Biochemist: Which surface does this minibinder cover? The target is an SRPBCC family protein from a Chloroflexota bacterium.

Target: MIAGTGSRFQGRDDIVVHAPARILWQLISDSYELPSWGPPVKSVEVMTTADDAEKLGTARRVHAEFGGKSGYFLEHRVEHVDGRKIGYLIDEESFGLAGLVLRPGFSLELEPKGDQTTRVIFSFFHDPRGFKGRIMNPLIKRQQRRNRLAALASLKRRAEDMVGLQSPDDPPWHKAPSSLA

Starting binder: SNSPYDAEIEALTEEILALLKLLMGDDDDVTDEDMKDAIAQLGAGFSDSDEAYEREFTKTFAAPEDAKIMNKVIKLLKKLNKVFRKKMARAAA

Predicted complex (target, then binder):
Amino acid sequence: MIAGTGSRFQGRDDIVVHAPARILWQLISDSYELPSWGPPVKSVEVMTTADDAEKLGTARRVHAEFGGKSGYFLEHRVEHVDGRKIGYLIDEESFGLAGLVLRPGFSLELEPKGDQTTRVIFSFFHDPRGFKGRIMNPLIKRQQRRNRLAALASLKRRAEDMVGLQSPDDPPWHKAPSSLA
Amino acid sequence: SNSPYDAEIEALTEEILALLKLLMGDDDDVTDEDMKDAIAQLGAGFSDSDEAYEREFTKTFAAPEDAKIMNKVIKLLKKLNKVFRKKMARAAA
Repeated sequence: MIAGTGSRFQGRDDIVVHAPARILWQLISDSYELPSWGPPVKSVEVMTTADDAEKLGTARRVHAEFGGKSGYFLEHRVEHVDGRKIGYLIDEESFGLAGLVLRPGFSLELEPKGDQTTRVIFSFFHDPRGFKGRIMNPLIKRQQRRNRLAALASLKRRAEDMVGLQSPDDPPWHKAPSSLA
Repeated sequence: SNSPYDAEIEALTEEILALLKLLMGDDDDVTDEDMKDAIAQLGAGFSDSDEAYEREFTKTFAAPEDAKIMNKVIKLLKKLNKVFRKKMARAAA
């Protein structure tokens, strides 16, 4: 079951990130962070309210590149649990996905596993559109999984780099030199 | 007995299913029977514009190894459509 998209679950992947949930929340909930960790995303335009906070219903235009083809996704936030979860429904896109799927969407969820450790869960949703969508769905799901895994790995790298810049005061010391080749 | 076109349709449908199974994972809940029905229905109406659309989508999004499999599926769907058209033309004669 999906809470905000109205479509069927198609797959999920997760990753353990050595960062506090608040760092991950900053990265996933601020749409302008997407280019820093979402490899196909080139830029984002957020349709903000008067208070500029992204919330349920906030729309964004995401510019992305796949296979050398530039395009966009117009999507809006359909699920928001502060500090824990966001979900988006894709309203329009330029890549021809609409011919194969109905109500495509996704969610990102944070499970704190300790003060400095968070599990990030990335889930995709859609209904296959007609016989063509049903035949193509195995390919779509494989590419979705590749996209999820790449995005999760990049998010992990980005978040753990941010923790390195915000580390608490540590005693200064040097590691012993690595054994040389 | 069944038309020789029906045997060829079944054989092509089974071949397409076998290729699609190379792309499927353990979390796919579609039965073989549902997939064969979708293959036959798509094949029966598979137009030149369907072929172009599916080839372009595959080129844009699929990894090379998956694209190789899907391009074989598309070729077989085109062949399946031709068999359906021959069957329909004979029934009308």

Structural biologist: It covers a largely hydrophobic patch running from the target's Phe66 past Leu100 to Ile135, Met136 and Leu139, edged with lysines and arginines. All structures and binding effects here are computed, not measured, and may be mistaken.

Biochemist: What does D27A do? The binder's Asp27, in a loop, forms a salt bridge with the target's Lys141.

Structural biologist: Predicted affinity falls sharply, and no reliable pose emerges. Alanine cannot pair with lysine, so that bridge probably helps anchor the binder.

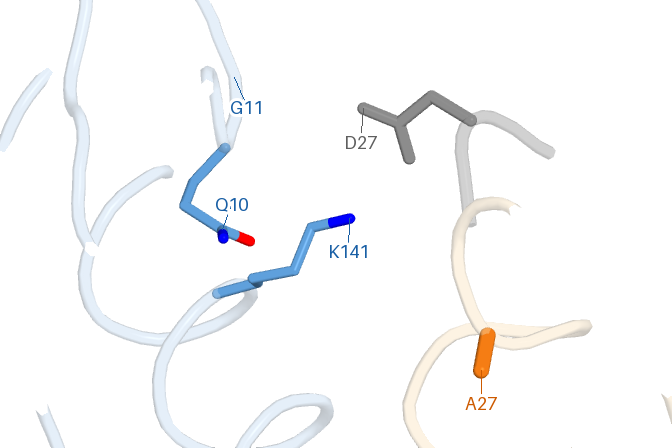
D27A overlaid on the earlier pose near Lys141, with the old side chain gray, the new one orange and target residues blue. Throughout, dashed lines are the polar contacts of just the one model drawn; the discussion ignores those that don't recur across predictions.

Biochemist: And L23T, D50H and F61M together? Leu23 rests on the target's Pro138, Leu139 and Arg142, Asp50 pairs with its Lys132, and Phe61 meets its Phe66 and Phe95.

Structural biologist: The variant ranks far worse, with no dependable placement. Losing hydrophobic bulk, a negative charge or an aromatic ring could each be responsible.

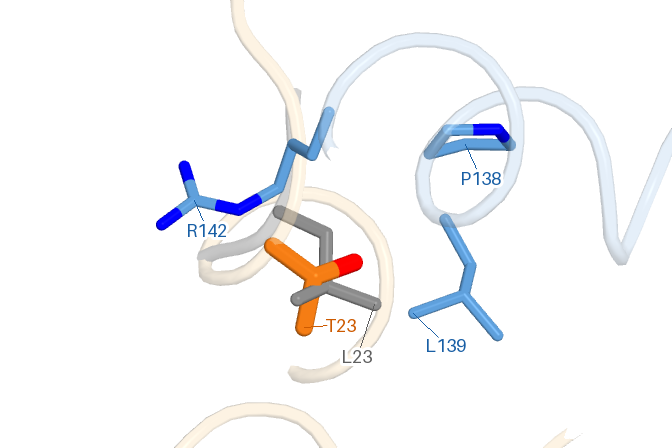
L23T overlaid on the earlier pose beside Pro138, Leu139 and Arg142.

Biochemist: What about Y53R with D66S? Tyr53 hydrogen-bonds to the target backbone at Gly96 and Gly99 and touches Leu100 and Lys132. The binder's Asp66 bridges to the target's Arg142 and Arg146.

Structural biologist: The calculation strongly disfavors them and leaves the pose uncertain. Both make the binder more positive, which probably suits this basic rim poorly.

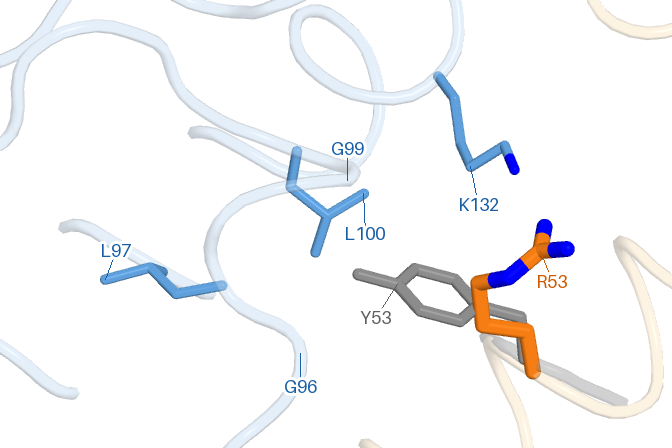
Y53R overlaid on the earlier pose among Gly96, Gly99, Leu100 and Lys132.

Biochemist: How does L20M fare? Leu20, in the first helix, lies against the target's Ile135.

Structural biologist: Computed binding goes down. Methionine keeps Ile135 and reaches Pro138. Elsewhere, the binder's Asp27 gains a backbone hydrogen bond to Lys141 and its Met35 meets Ile135, while its Thr58 leaves Leu139. These contacts don't explain the decline.

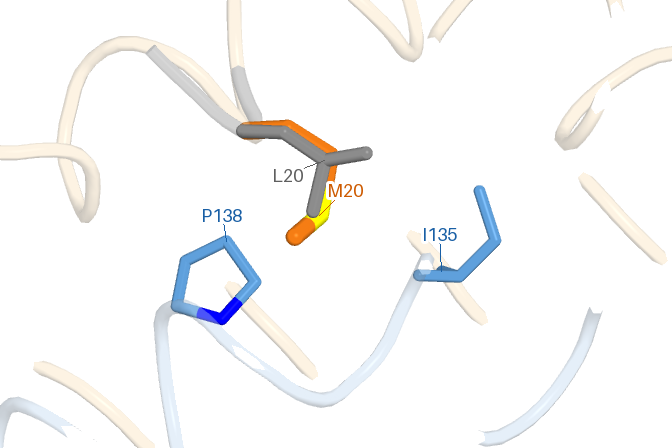
L20M beside Ile135 and Pro138.

Biochemist: And S47T with T60I? Ser47 is in a loop without lasting target contact. Thr60, in the third helix, touches the target's Phe66 and Lys69.

Structural biologist: This pair ranks better and becomes the working design. Thr47 still has no steady partner, and Ile60 keeps both neighbors. Isoleucine plausibly suits the ring and lysine's carbon chain, though neither edit is isolated.

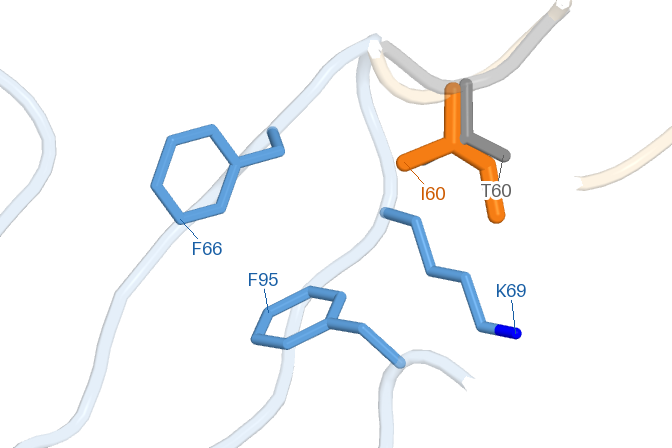
T60I near Phe66, Lys69 and Phe95.

Biochemist: What of L20D and I60F? Leu20 contacts the target's Ile135, and Ile60 its Phe66 and Lys69.

Structural biologist: Predicted affinity falls steeply, without a trustworthy pose. Aspartate may bury a charge against Ile135, or phenylalanine may crowd its neighbors.

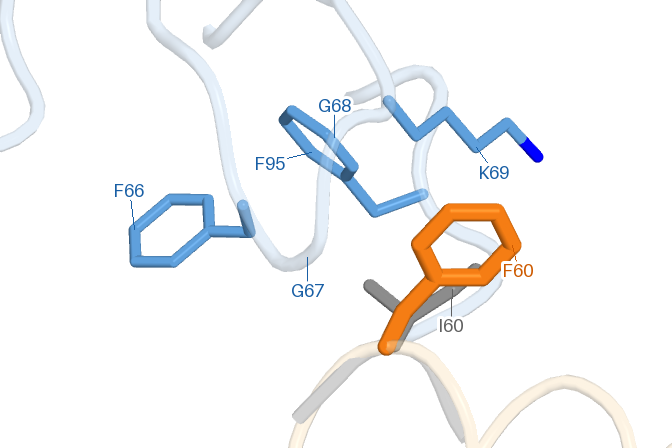
I60F overlaid on the earlier pose near Phe66, Lys69 and Phe95.

Biochemist: How about F57L with A62D? Phe57 nestles among the target's Leu97, Leu100, Met136 and Ile140, and Ala62, in a loop, touches its Leu139.

Structural biologist: Computed binding goes far down, and the placement is unclear. Leucine fills less space, while aspartate brings charge to a hydrophobic spot. This variant cannot separate the two.

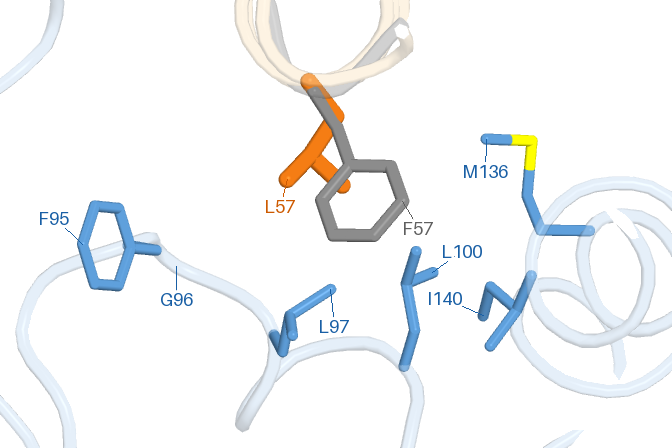
F57L among Leu97, Leu100, Met136 and Ile140.

Biochemist: And F57M with M70W? Phe57 occupies that same hollow, and Met70, in the fourth helix, lies on the target's Met136 and Leu139.

Structural biologist: They rank much worse, with no convincing pose. Tryptophan may be too bulky there, and methionine may fit the hollow less well.

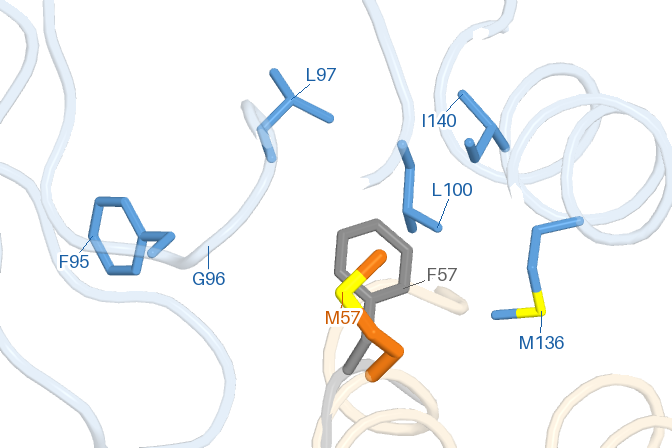
F57M overlaid on the earlier pose among Leu97, Leu100, Met136 and Ile140.

Biochemist: What happens with M35L and Y53N? Met35 grazes the target's Arg134, Ile135 and Pro138. Tyr53 has its hydrogen bonds and packing around Gly96 and Gly99.

Structural biologist: The variant is heavily disfavored by the calculation. Leu35 still brushes Arg134 and Ile135, and the binder's Asp66 picks up Leu139, but Asn53 holds no steady contact. Asparagine's short reach is the likelier cause.

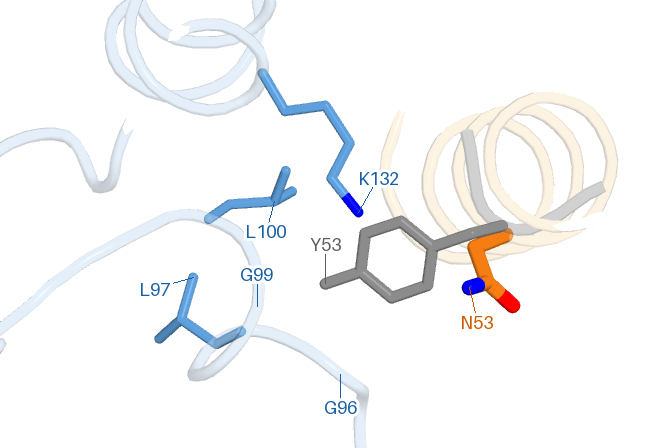
Y53N near Gly96, Gly99, Leu100 and Lys132.

Biochemist: And I39F with D50T? Ile39, in the second helix, touches the target's Ile135, and Asp50 pairs with its Lys132.

Structural biologist: Predicted affinity falls a long way, and no pose is credible. The ring may overcrowd Ile135, and threonine cannot form the salt bridge.

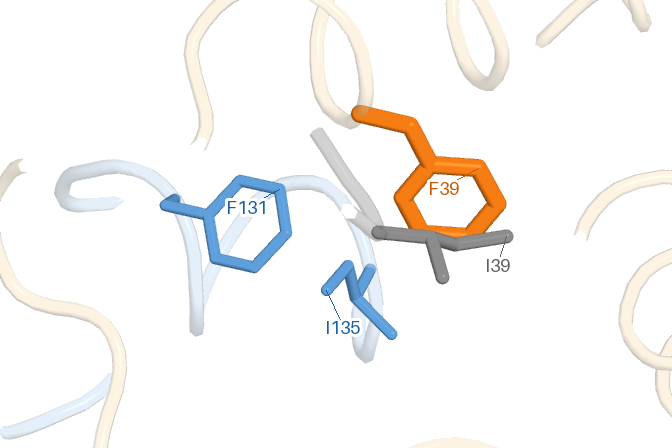
I39F near Phe131 and Ile135.

Biochemist: What about L23A and L42I? Leu23 covers the target's Pro138, Leu139 and Arg142, and Leu42 its Lys132 and Ile135.

Structural biologist: This variant ranks far worse and has no settled pose. Alanine could leave a gap, while isoleucine branches nearer the backbone and may fit differently.

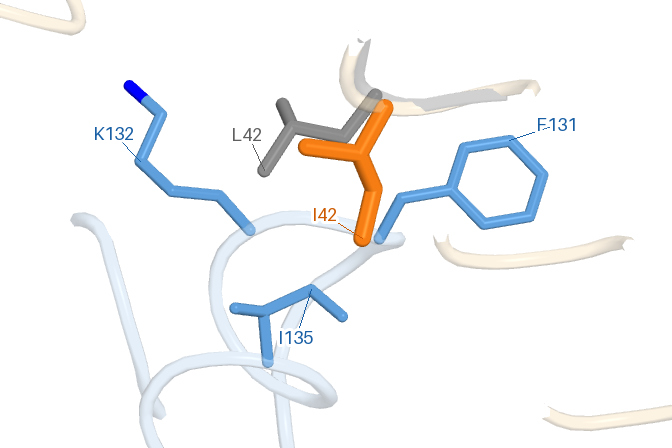
L42I overlaid on the earlier pose near Phe131, Lys132 and Ile135.

Biochemist: And E56R? Glu56 only skims the target's Lys69.

Structural biologist: Computed binding is essentially unchanged, so the working design stays. Arg56 puts a positive charge near Lys69, and the binder's Asp66 gains contact with Leu139. Position 56 may be peripheral enough to tolerate the repulsion.

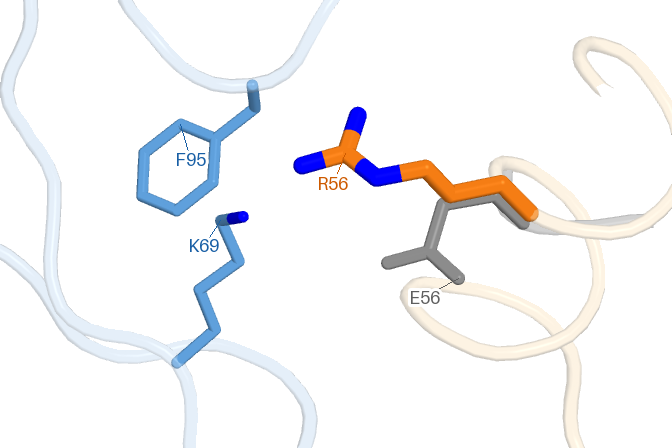
E56R near Lys69 and Phe95.

Biochemist: How do Y5F, Q41N and S49E fare? Gln41 leans on the target's Phe131, while Tyr5 and Ser49 have no steady target partners.

Structural biologist: The calculation favors them, and all three enter the working design. Asn41 keeps Phe131, and the other two still lack lasting contacts. The binder's Asp34 gains a backbone hydrogen bond to Arg134 and its Phe57 reaches Gly96, while its Tyr53 leaves Lys132. No single edit clearly accounts for the gain.

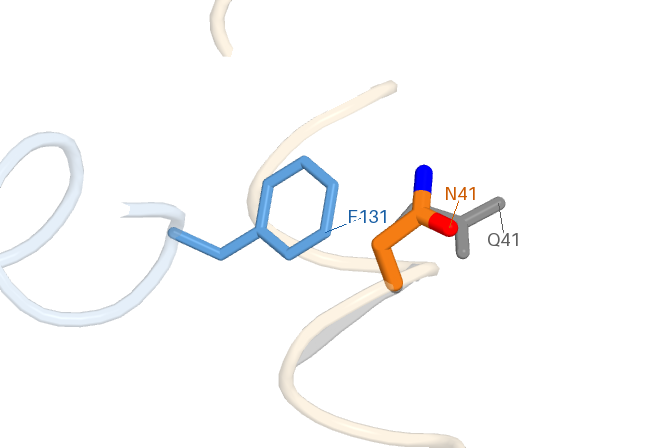
Q41N beside Phe131.

Biochemist: What of E54A, F57L and I60V? Glu54 touches the target's Lys132 and Met136, Phe57 its Gly96, Leu97, Leu100 and Ile140, and Ile60 its Phe66 and Lys69.

Structural biologist: The variant ranks about the same and isn't carried forward. Ala54 keeps Met136, Leu57 keeps Gly96 and Leu100, and Val60 keeps Phe66. The binder's Phe61 adds Leu97, and its Asp50 packs against Lys132. Leucine is tolerable here, casting suspicion on A62D earlier, though these edits may offset one another.

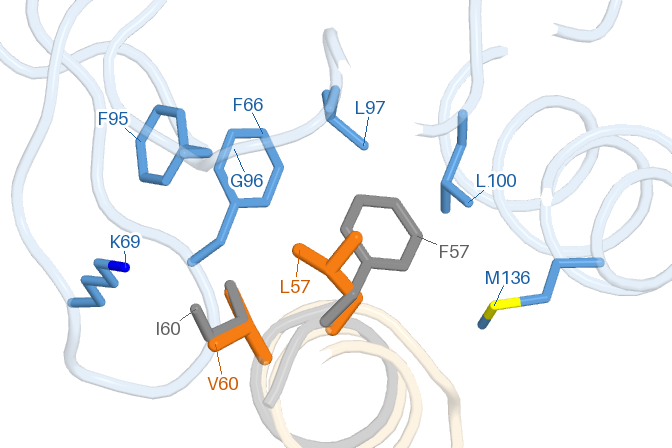
F57L and I60V near Phe66, Lys69, Leu97 and Leu100.

Biochemist: And D50E, I60V and M70F? Asp50 bridges to the target's Lys132, Ile60 meets its Phe66 and Lys69, and Met70 its Met136 and Leu139.

Structural biologist: Computed binding goes down drastically, leaving the pose in doubt. Since Val60 was just tolerated, the longer acid or the rigid ring at 70 seems more likely to blame.

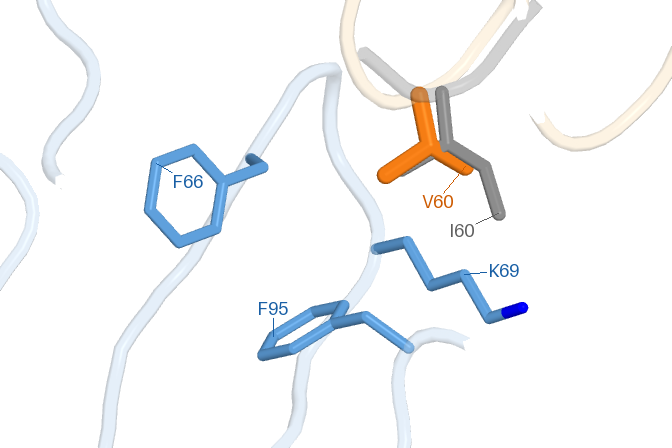
I60V near Phe66, Lys69 and Phe95.

Biochemist: What does E54L do? Glu54, in the third helix, lies against the target's Lys132 and Met136.

Structural biologist: Predicted affinity rises, and the edit joins the working design. Leu54 keeps only Met136, which probably prefers a hydrocarbon neighbor to a charge. The binder's Asp50 and Tyr53 now pack against Lys132, its Asp37 forms a salt bridge with Arg134, and its Thr58 loses Leu139.

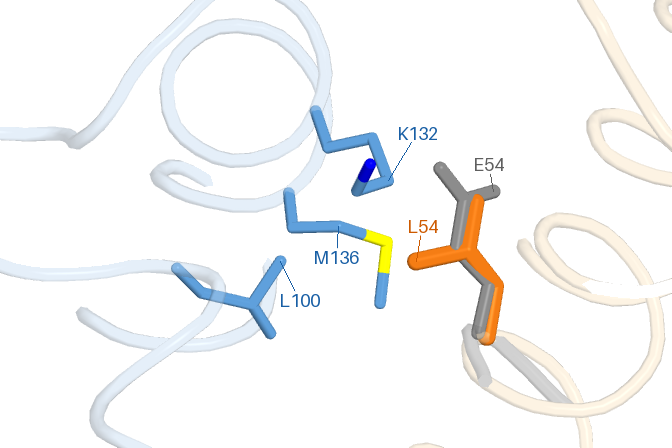
E54L near Leu100, Lys132 and Met136.

Biochemist: Which design is best overall?

Structural biologist: The one carrying Y5F, Q41N, S47T, S49E, E54L and T60I. It ranks far better than the start, with a confidently predicted interface.

Final binder: SNSPFDAEIEALTEEILALLKLLMGDDDDVTDEDMKDAIANLGAGFTDEDEAYLREFTKIFAAPEDAKIMNKVIKLLKKLNKVFRKKMARAAA

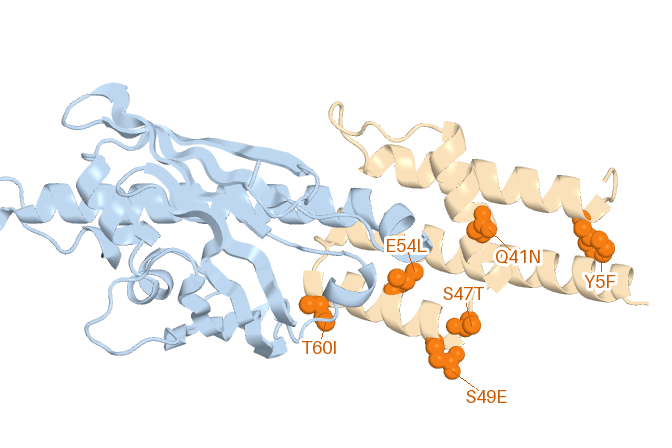
The final complex, with the target pale blue, the binder pale orange and the changed side chains as orange spheres.

Biochemist: So what does this target want from a binder?

Structural biologist: The predictions favor a fitted hydrophobic center ringed by acids. On the binder, Leu20, Ile39 and Leu42 surround the target's Ile135, and Leu23 covers its Pro138. Leu54, Phe57 and Met70 meet its Met136, while Ile60 and Phe61 meet its Phe66. Tyr53 supplies a ring and hydrogen bonds to the target backbone at Gly96 and Gly99.

Around that center, the binder's Asp27 and Asp28 pair with Lys141, Asp37 with Arg134, Asp50 with Lys132, Glu65 with Arg146, and Asp66 with Arg142 and Arg146.

Single edits support keeping Asp27, preferring leucine to methionine at 20, and choosing leucine over glutamate at 54. Combined edits argue, less certainly, against replacing Tyr53, Asp50 or Asp66, shrinking Leu23, placing acids at 20 or 62, and putting aromatic rings at 39, 60 or 70.